Q: The target is a histidine kinase from Alphaproteobacteria, possibly just one domain: MYVTVHIVEDDFGVSDALSILVEGMGHEAVVYPDAESFFEGEPPVSGDLVIVDLGLPGVSGAQVVRWLGEFRDPPKVIVISGQPGNRLREMLSGINPFAFLRKPLSEEELAPYL

The starting binder is an antibody Fv, numbered sequentially along each chain: VH: EVQLVESGGGLVQPGRSLRLSCTASGFTFSSYLMDWVRQAPGKGLEWVAEIEYHDGEYHTEYAESVKGRFTISRDDSKSIVYLQMNSLRTEDTALYYCTRTDLFYSPVNPGLDPYVWGKGTTVTVSS VL: DIQMTQSPSSVSASVGDRVTITCRASQSNELFFNWYQQKPGKAPKLLIYKATTLQSGVPSRFSGSGSGTDFTLTISSLQPEDFASYFCQQSGSSSTTFGGGTKVEME

This is the structural model for those sequences.
């Protein structure tokens, strides 16, 4: 199934690599450098996939996940992180993403969601 | 197969020290959080300490009951996690488990048991 | 740190009974909330992770429910092998906390 993948990630190297992976699998990638840019864009639809870095500057990735969870028919949300595990538990408190993956991501790790 | 084998337990007097070891096999050791959890005879489970190696740094956490007395460490080249227990008290008497933890998950790979447990090693602190 | 209150501390039950065990947490984090079974002389065995997801190989008579701060483990029809102790567990930012345990005993 063709989907639009929204990538909310401030590290250009990470977002560029993810875009290449997603487009290489035949899907559309849309990149946002921060949560504020994502909120200003067209909201994702339920068939879309959203990939969110927890460690965003400004508004946190956890807030993005919470906002998406309020949708009537929310998209699948994959959270990614390069931070240590003990900090991840803090940052994930109160949210329940579809998947949670450690950066850097490989094609093998991403393929099951697309 | 994932295996965790604890060793180093024994009978010691209060105020003395012991060093526990846990040898891990069957997984990429450096990718996981490793913990010590203890269980006093007839009692519930008590988390003791946690260590992760990430990006050239060790990150550790300790239960309040053991801070300043216990030190968790790991040798990723040997796949061993240690618990150095100093100034032992009678209330430290317990079966000590080594555990492996993975916080990351996906629908197609829910993890290889979020909390893999060894068989434990017994520490008895008694006059 | 997360505080966990598990109840009851013990249950006397017969084979075929429905058994319910409850944990209340001071903070909500279903993602890192688990249920374990422990038999005497054995290490804990994972039953349920992420509050509601059944671990592979665990019988379907076990189920987990709850959200927010209240979590429940249910055994729909108790079997002889289910007489054991049960623990909830939740990981927090700088610590991991276990419930006090529930011993499920015959009769």
């Amino acid at each position: 199934m063709y989907v639009t993948v929204h990538i909310v990630e401030d590290d250009f190297g990470v977002s560029d690599a993810l875009s290449i992976l997603v487009e290489g699998m035949g899907h559309e990638a849309v990149v946002y450098p921060d949560a504020e840019s994502f909120f200003e864009g067209e909201p994702p639809v339920s068939g879309d996939l959203v990939i969110v870095d927890l460690g965003l500057p400004g508004v946190s990735g956890a807030q993005v996940v919470r906002w998406l969870g309020e949708f009537r028919d929310p998209p699948k949300v994959i959270v990614i992180s390069g931070q240590p595990g003990n900090r991840l538990r803090e940052m994930l408190s109160g949210i329940n993403p579809f998947a949670f993956l450690r950066k850097p991501l490989s094609e093998e790790e991403l393929a099951p969601y697309l | 197969e994932v295996q965790l084998v604890e060793s180093g337990g024994g009978l010691v007097q209060p105020g003395r020290s012991l060093r526990l070891s846990c040898t891990a096999s069957g997984f990429t050791f450096s990718s996981y959080l490793m913990d010590w959890v203890r269980q006093a005879p007839g009692k519930g489970l008590e988390w003791v300490a946690e260590i992760e190696y990430h990006d050239g740094e060790y990150h550790t956490e300790y239960a309040e009951s053991v801070k300043g007395r216990f030190t968790i460490s790991r040798d990723d080249s040997k796949s061993i996690v240690y618990l150095q227990m100093n100034s032992l008290r009678t209330e430290d008497t317990a079966l000590y488990y080594c555990t492996r933890t993975d916080l990351f998950y996906s629908p197609v790979n829910p993890g290889l048991d979020p909390y893999v447990w060894g068989k434990g090693t017994t520490v008895t602190v008694s006059s | 740190d997360i505080q966990m209150t598990q109840s009851p501390s013990s249950v006397s039950a017969s084979v075929g009974d429905r058994v319910t065990i409850t944990c209340r947490a001071s903070q909500s984090n279903e993602l890192f909330f688990n249920w374990y079974q422990q038999k005497p002389g054995k290490a804990p065995k994972l039953l349920i992770y992420k509050a509601t997801t059944l671990q592979s190989g665990v019988p379907s008579r076990f189920s987990g429910s709850g959200s927010g701060t209240d979590f429940t483990l249910t055994i729909s029809s108790l079997q002889p092998e289910d007489f054991a102790s049960y623990f909830c567990q939740q990981s927090g930012s700088s610590s991991t906390t276990f419930g006090g345990g529930t011993k499920v005993e015959m009769e």

How does it sit?

A: All structures and binding shifts here are computed, with no measurement to confirm them. In CDR-H3, heavy F104, Y105 and P107 lie along target F98 to R102, and heavy S106 hydrogen-bonds to target Y113. Heavy E50 and E52 form salt bridges with target R89 and R102, respectively. Light L31, F32, S91 and S93 meet the target helix carrying R89, E90 and L92.

Q: Does heavy Y105L make the binder less sticky?

A: No, it is predicted to be about equally sticky, so the start remains the incumbent. The tyrosine rests on target A99 and F100 and hydrogen-bonds to the backbone of P97 and F100. Leucine holds no lasting contact, but the binder shifts and heavy P107 reaches target L101 and E109, which may compensate.

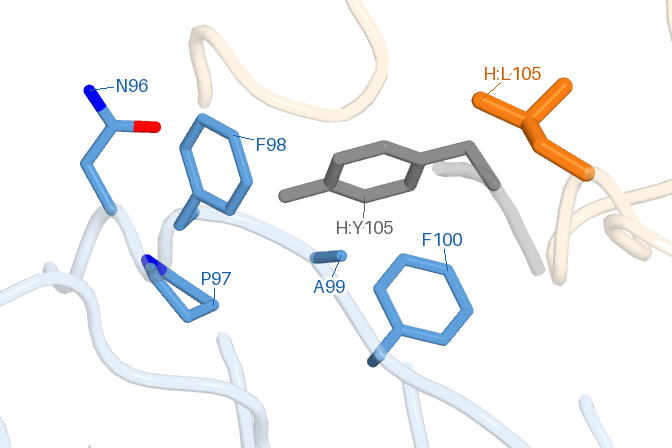
Heavy Y105L beside target N96 to F100, with the old side chain gray, the new one orange and target residues blue. In every panel, a dashed line is a polar contact in that particular model; the text counts only contacts that most of the models share.

Q: Is heavy P107L predicted to improve on the incumbent?

A: No, it is roughly equal and is not kept. Proline sits against target F98, A99 and Y113, whereas leucine only grazes Y113. The binder shifts again, and new contacts from heavy F104 to target G85 and R89 may offset the loss.

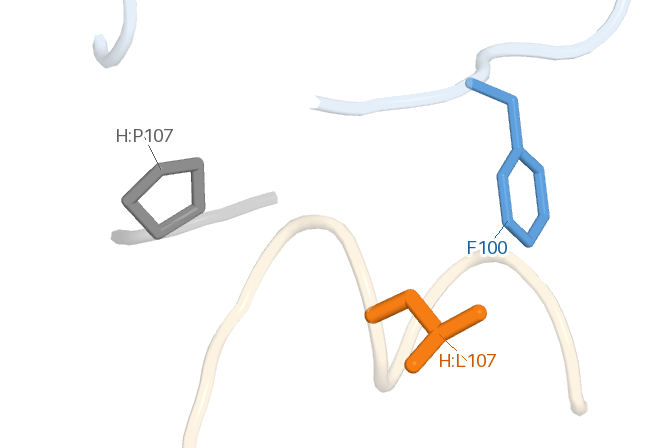
Heavy P107L near target F100, with the old binder overlaid on the new pose.

Q: Would heavy F29L disrupt binding?

A: No, predicted binding looks undisturbed, and the incumbent stays. Neither residue at this CDR-H1 position keeps contact with the target, which probably explains the tolerance.

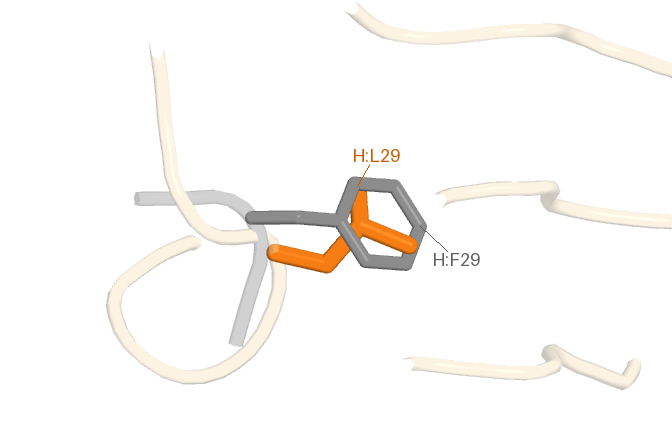
Heavy F29L, with the old binder overlaid on the new pose and no target residue close enough to draw.

Q: What happens to affinity with heavy S106M?

A: Predicted affinity holds steady, so serine stays. Methionine gives up the hydrogen bond to target Y113 and leans on target L101, plausibly an even trade of polar for nonpolar contact.

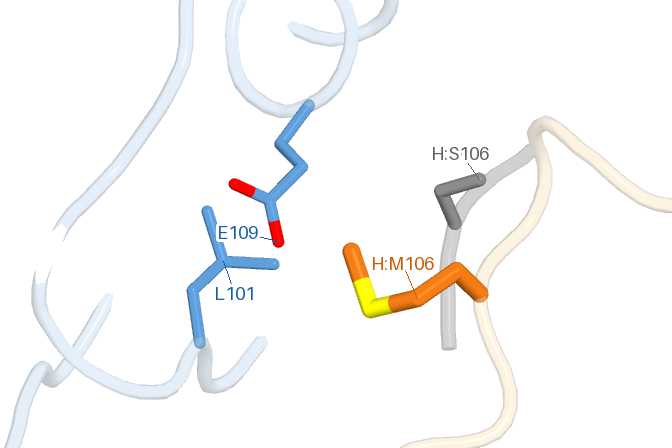
Heavy S106M near target L101 and E109, with the old binder overlaid on the new pose.

Q: Is light S91L/S93A a help, a hindrance or neither?

A: A predicted help, and this design becomes the incumbent. Both CDR-L3 positions keep their partners: target R89 for light 91, target E90 for light 93. Leucine may cover the arginine's hydrocarbon stem better. Light L31 also gains target N96, P97 and F100, while CDR-H3 loses some contacts. Neither change can be credited alone.

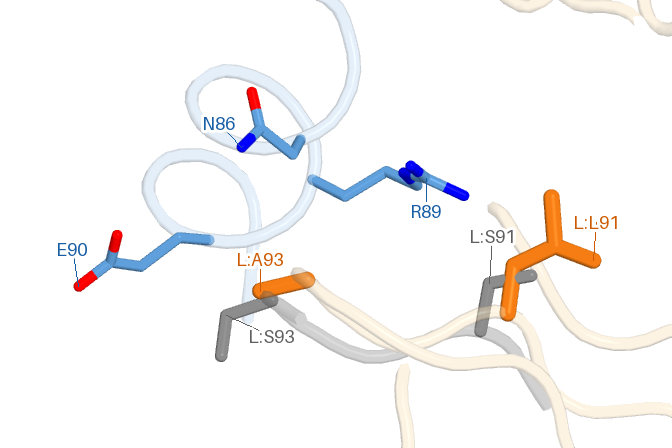
Light S91L/S93A beside target N86, R89 and E90.

Q: Estimate whether light N29T improves, impairs or maintains binding.

A: It is expected to maintain binding and is not adopted. The CDR-L1 asparagine hydrogen-bonds to the backbone of target L92, while threonine merely brushes target L92 to I95. That bond appears dispensable.

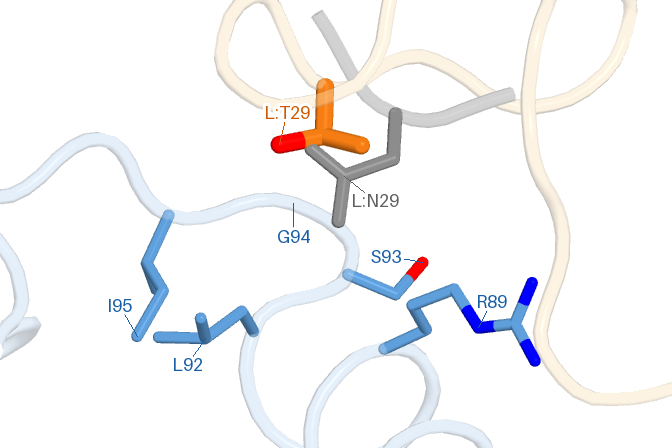
Light N29T beside target R89 and L92 to I95.

Q: Is the binder less sticky with heavy L103R?

A: Yes, far less sticky by prediction, so leucine stays. It nestles against target G85 and R89. Arginine instead forms a salt bridge with target E109 but brings its positive charge near target R102. Repulsion and lost packing probably outweigh the bridge.

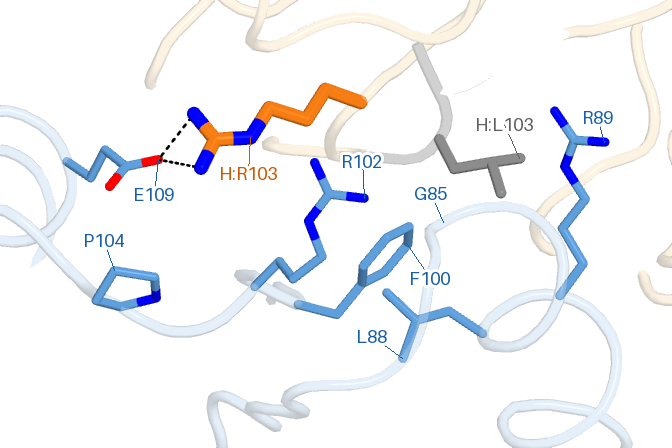
Heavy L103R among target G85, R89, R102 and E109.

Q: Is heavy V108L an improvement on the incumbent?

A: Yes, a predicted improvement, and it is carried forward. Valine touches target P112 and Y113; leucine keeps both and adds F98. Its extra length seems to cover this hydrophobic patch more fully.

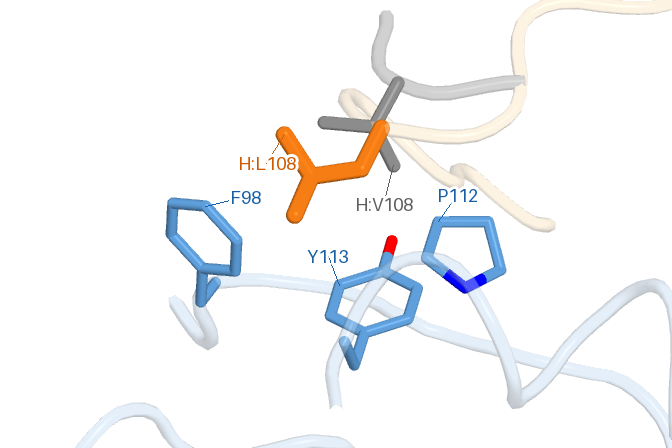
Heavy V108L beside target F98, P112 and Y113.

Q: Would heavy S106I disrupt binding?

A: Yes, predicted binding is severely disrupted, and the change is dropped. Isoleucine loses serine's hydrogen bond to target Y113 and finds no stable partner. Methionine loses that bond without penalty in the starting design, so the bond alone is an unlikely explanation.

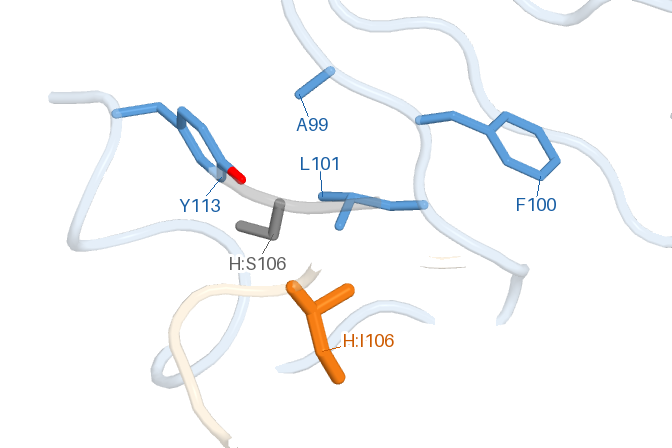
Heavy S106I near target A99, F100, L101 and Y113.

Q: Describe the effect of heavy S106V on affinity.

A: Predicted affinity falls, and the incumbent stands. Valine touches target E109 and P112 in place of the bond to Y113. Unlike serine and methionine, valine and isoleucine branch next to the backbone, which this loop may accommodate poorly, though the methionine result comes from a different incumbent.

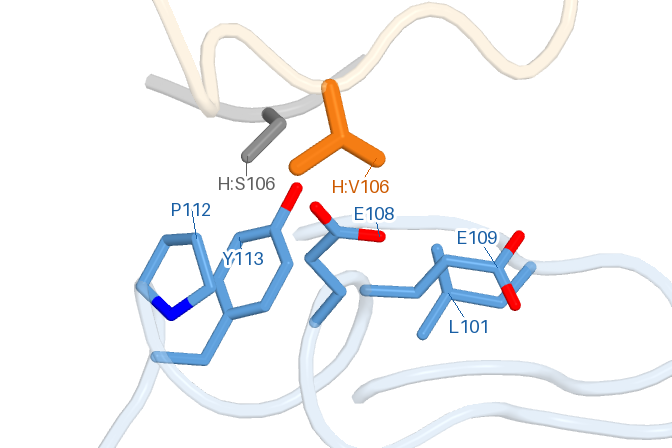
Heavy S106V near target E109, P112 and Y113, with the old binder overlaid on the new pose.

Q: What is the verdict on heavy F104V: help, hindrance or neither?

A: A help to predicted binding, giving a new incumbent. Phenylalanine touches target L88, F100, L101 and R102; valine keeps only L101 and R102. However, heavy E52 regains its salt bridge with target R102, heavy Y105 meets target F98, and light L31 returns to target F100. The smaller side chain may let its neighbours settle closer.

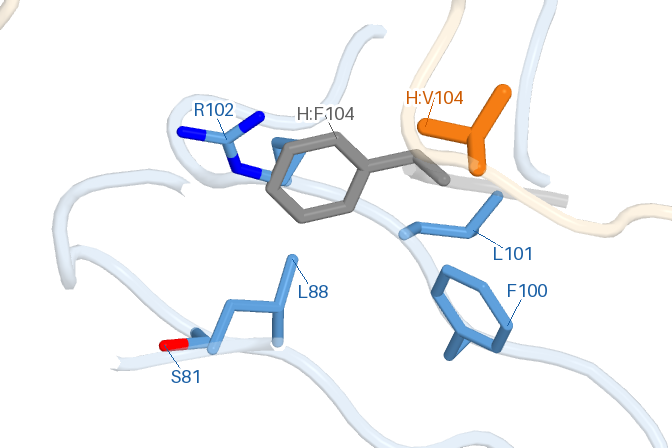
Heavy F104V among target L88, F100, L101 and R102.

Q: Is heavy L108I/light A93E likely to improve, impair or maintain binding?

A: It is expected to impair binding greatly, so neither change is kept. Isoleucine retains leucine's contacts with target F98, P112 and Y113. Glutamate, like alanine, touches target E90, but sets one negative charge beside another, despite a new backbone hydrogen bond to target R89. Repulsion is the likelier cause, though neither change is tested alone.

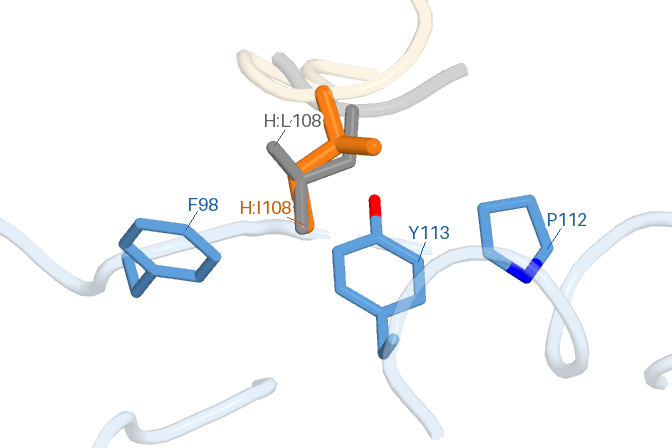
Heavy L108I beside target F98, P112 and Y113.

Q: Does heavy H54D/light A93W make the binder less sticky?

A: Yes, it is predicted to be less sticky, and the incumbent holds. The CDR-H2 histidine hydrogen-bonds to the backbone of target G82 and rests on Q83 and P84; aspartate only skims target Q83 and R87. Tryptophan keeps alanine's contact with target E90, while heavy E52 loses its bridge to target R102 and heavy D102 gains one. Either the looser hold on the target loop or tryptophan's bulk could be responsible.

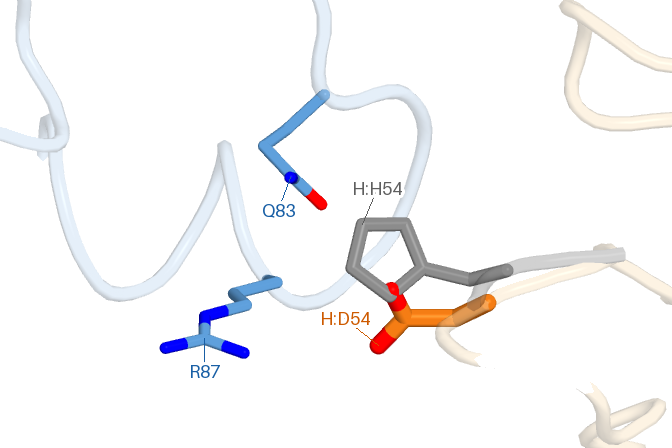
Heavy H54D near target Q83 and R87, with the old binder overlaid on the new pose.

Q: Is heavy H54Q predicted to be an improvement?

A: No, roughly equal, so histidine stays. Glutamine keeps target P84, lets go of G82 and Q83, and hydrogen-bonds to target R102, apparently a fair exchange.

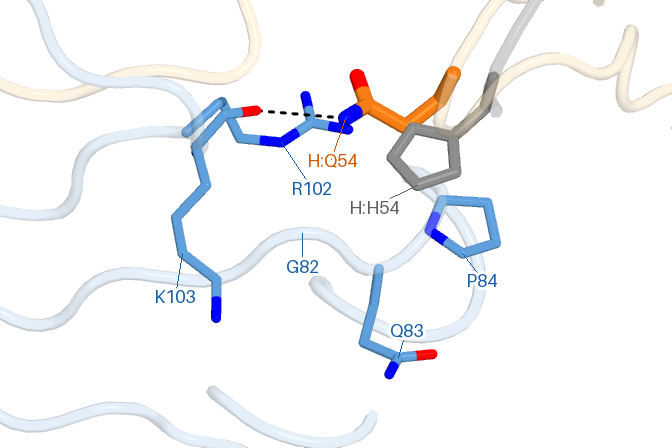
Heavy H54Q beside target G82, Q83, P84 and R102.

Q: Which design is best overall?

A: The one combining heavy F104V/V108L with light S91L/S93A, predicted to bind far better than the start, with a confidently modelled interface: VH: EVQLVESGGGLVQPGRSLRLSCTASGFTFSSYLMDWVRQAPGKGLEWVAEIEYHDGEYHTEYAESVKGRFTISRDDSKSIVYLQMNSLRTEDTALYYCTRTDLVYSPLNPGLDPYVWGKGTTVTVSS VL: DIQMTQSPSSVSASVGDRVTITCRASQSNELFFNWYQQKPGKAPKLLIYKATTLQSGVPSRFSGSGSGTDFTLTISSLQPEDFASYFCQQLGASSTTFGGGTKVEME

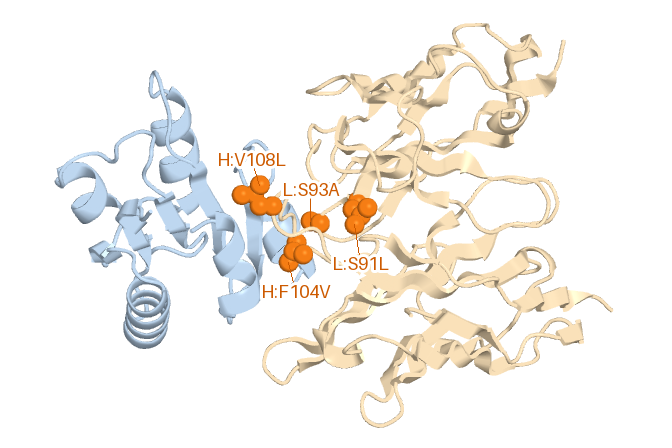
The whole final complex, with the target pale blue, the binder pale orange and side chains that differ from the start as orange spheres.

Q: What does this target want from a binder?

A: The predictions favor acidic partners for its arginines and well-fitted nonpolar side chains nearby. Heavy E50 and E52 pair with target R89 and R102, although neither is varied. Heavy L103 and light L91 also flank target R89, while heavy Y105 and light L31 and F32 cover target F100.

Size is best matched locally: the longer leucine at heavy 108 against target F98, P112 and Y113, but the smaller valine at heavy 104 against target L101 and R102. Light L91 and A93 are favored as a pair, and heavy 54 accepts histidine or glutamine, each making a hydrogen bond.

The predictions argue against arginine at heavy 103 near target R102, and against valine or isoleucine in place of heavy S106. Less certainly, since each appears only in a paired change, they discourage glutamate at light 93 beside target E90, tryptophan there, and aspartate at heavy 54.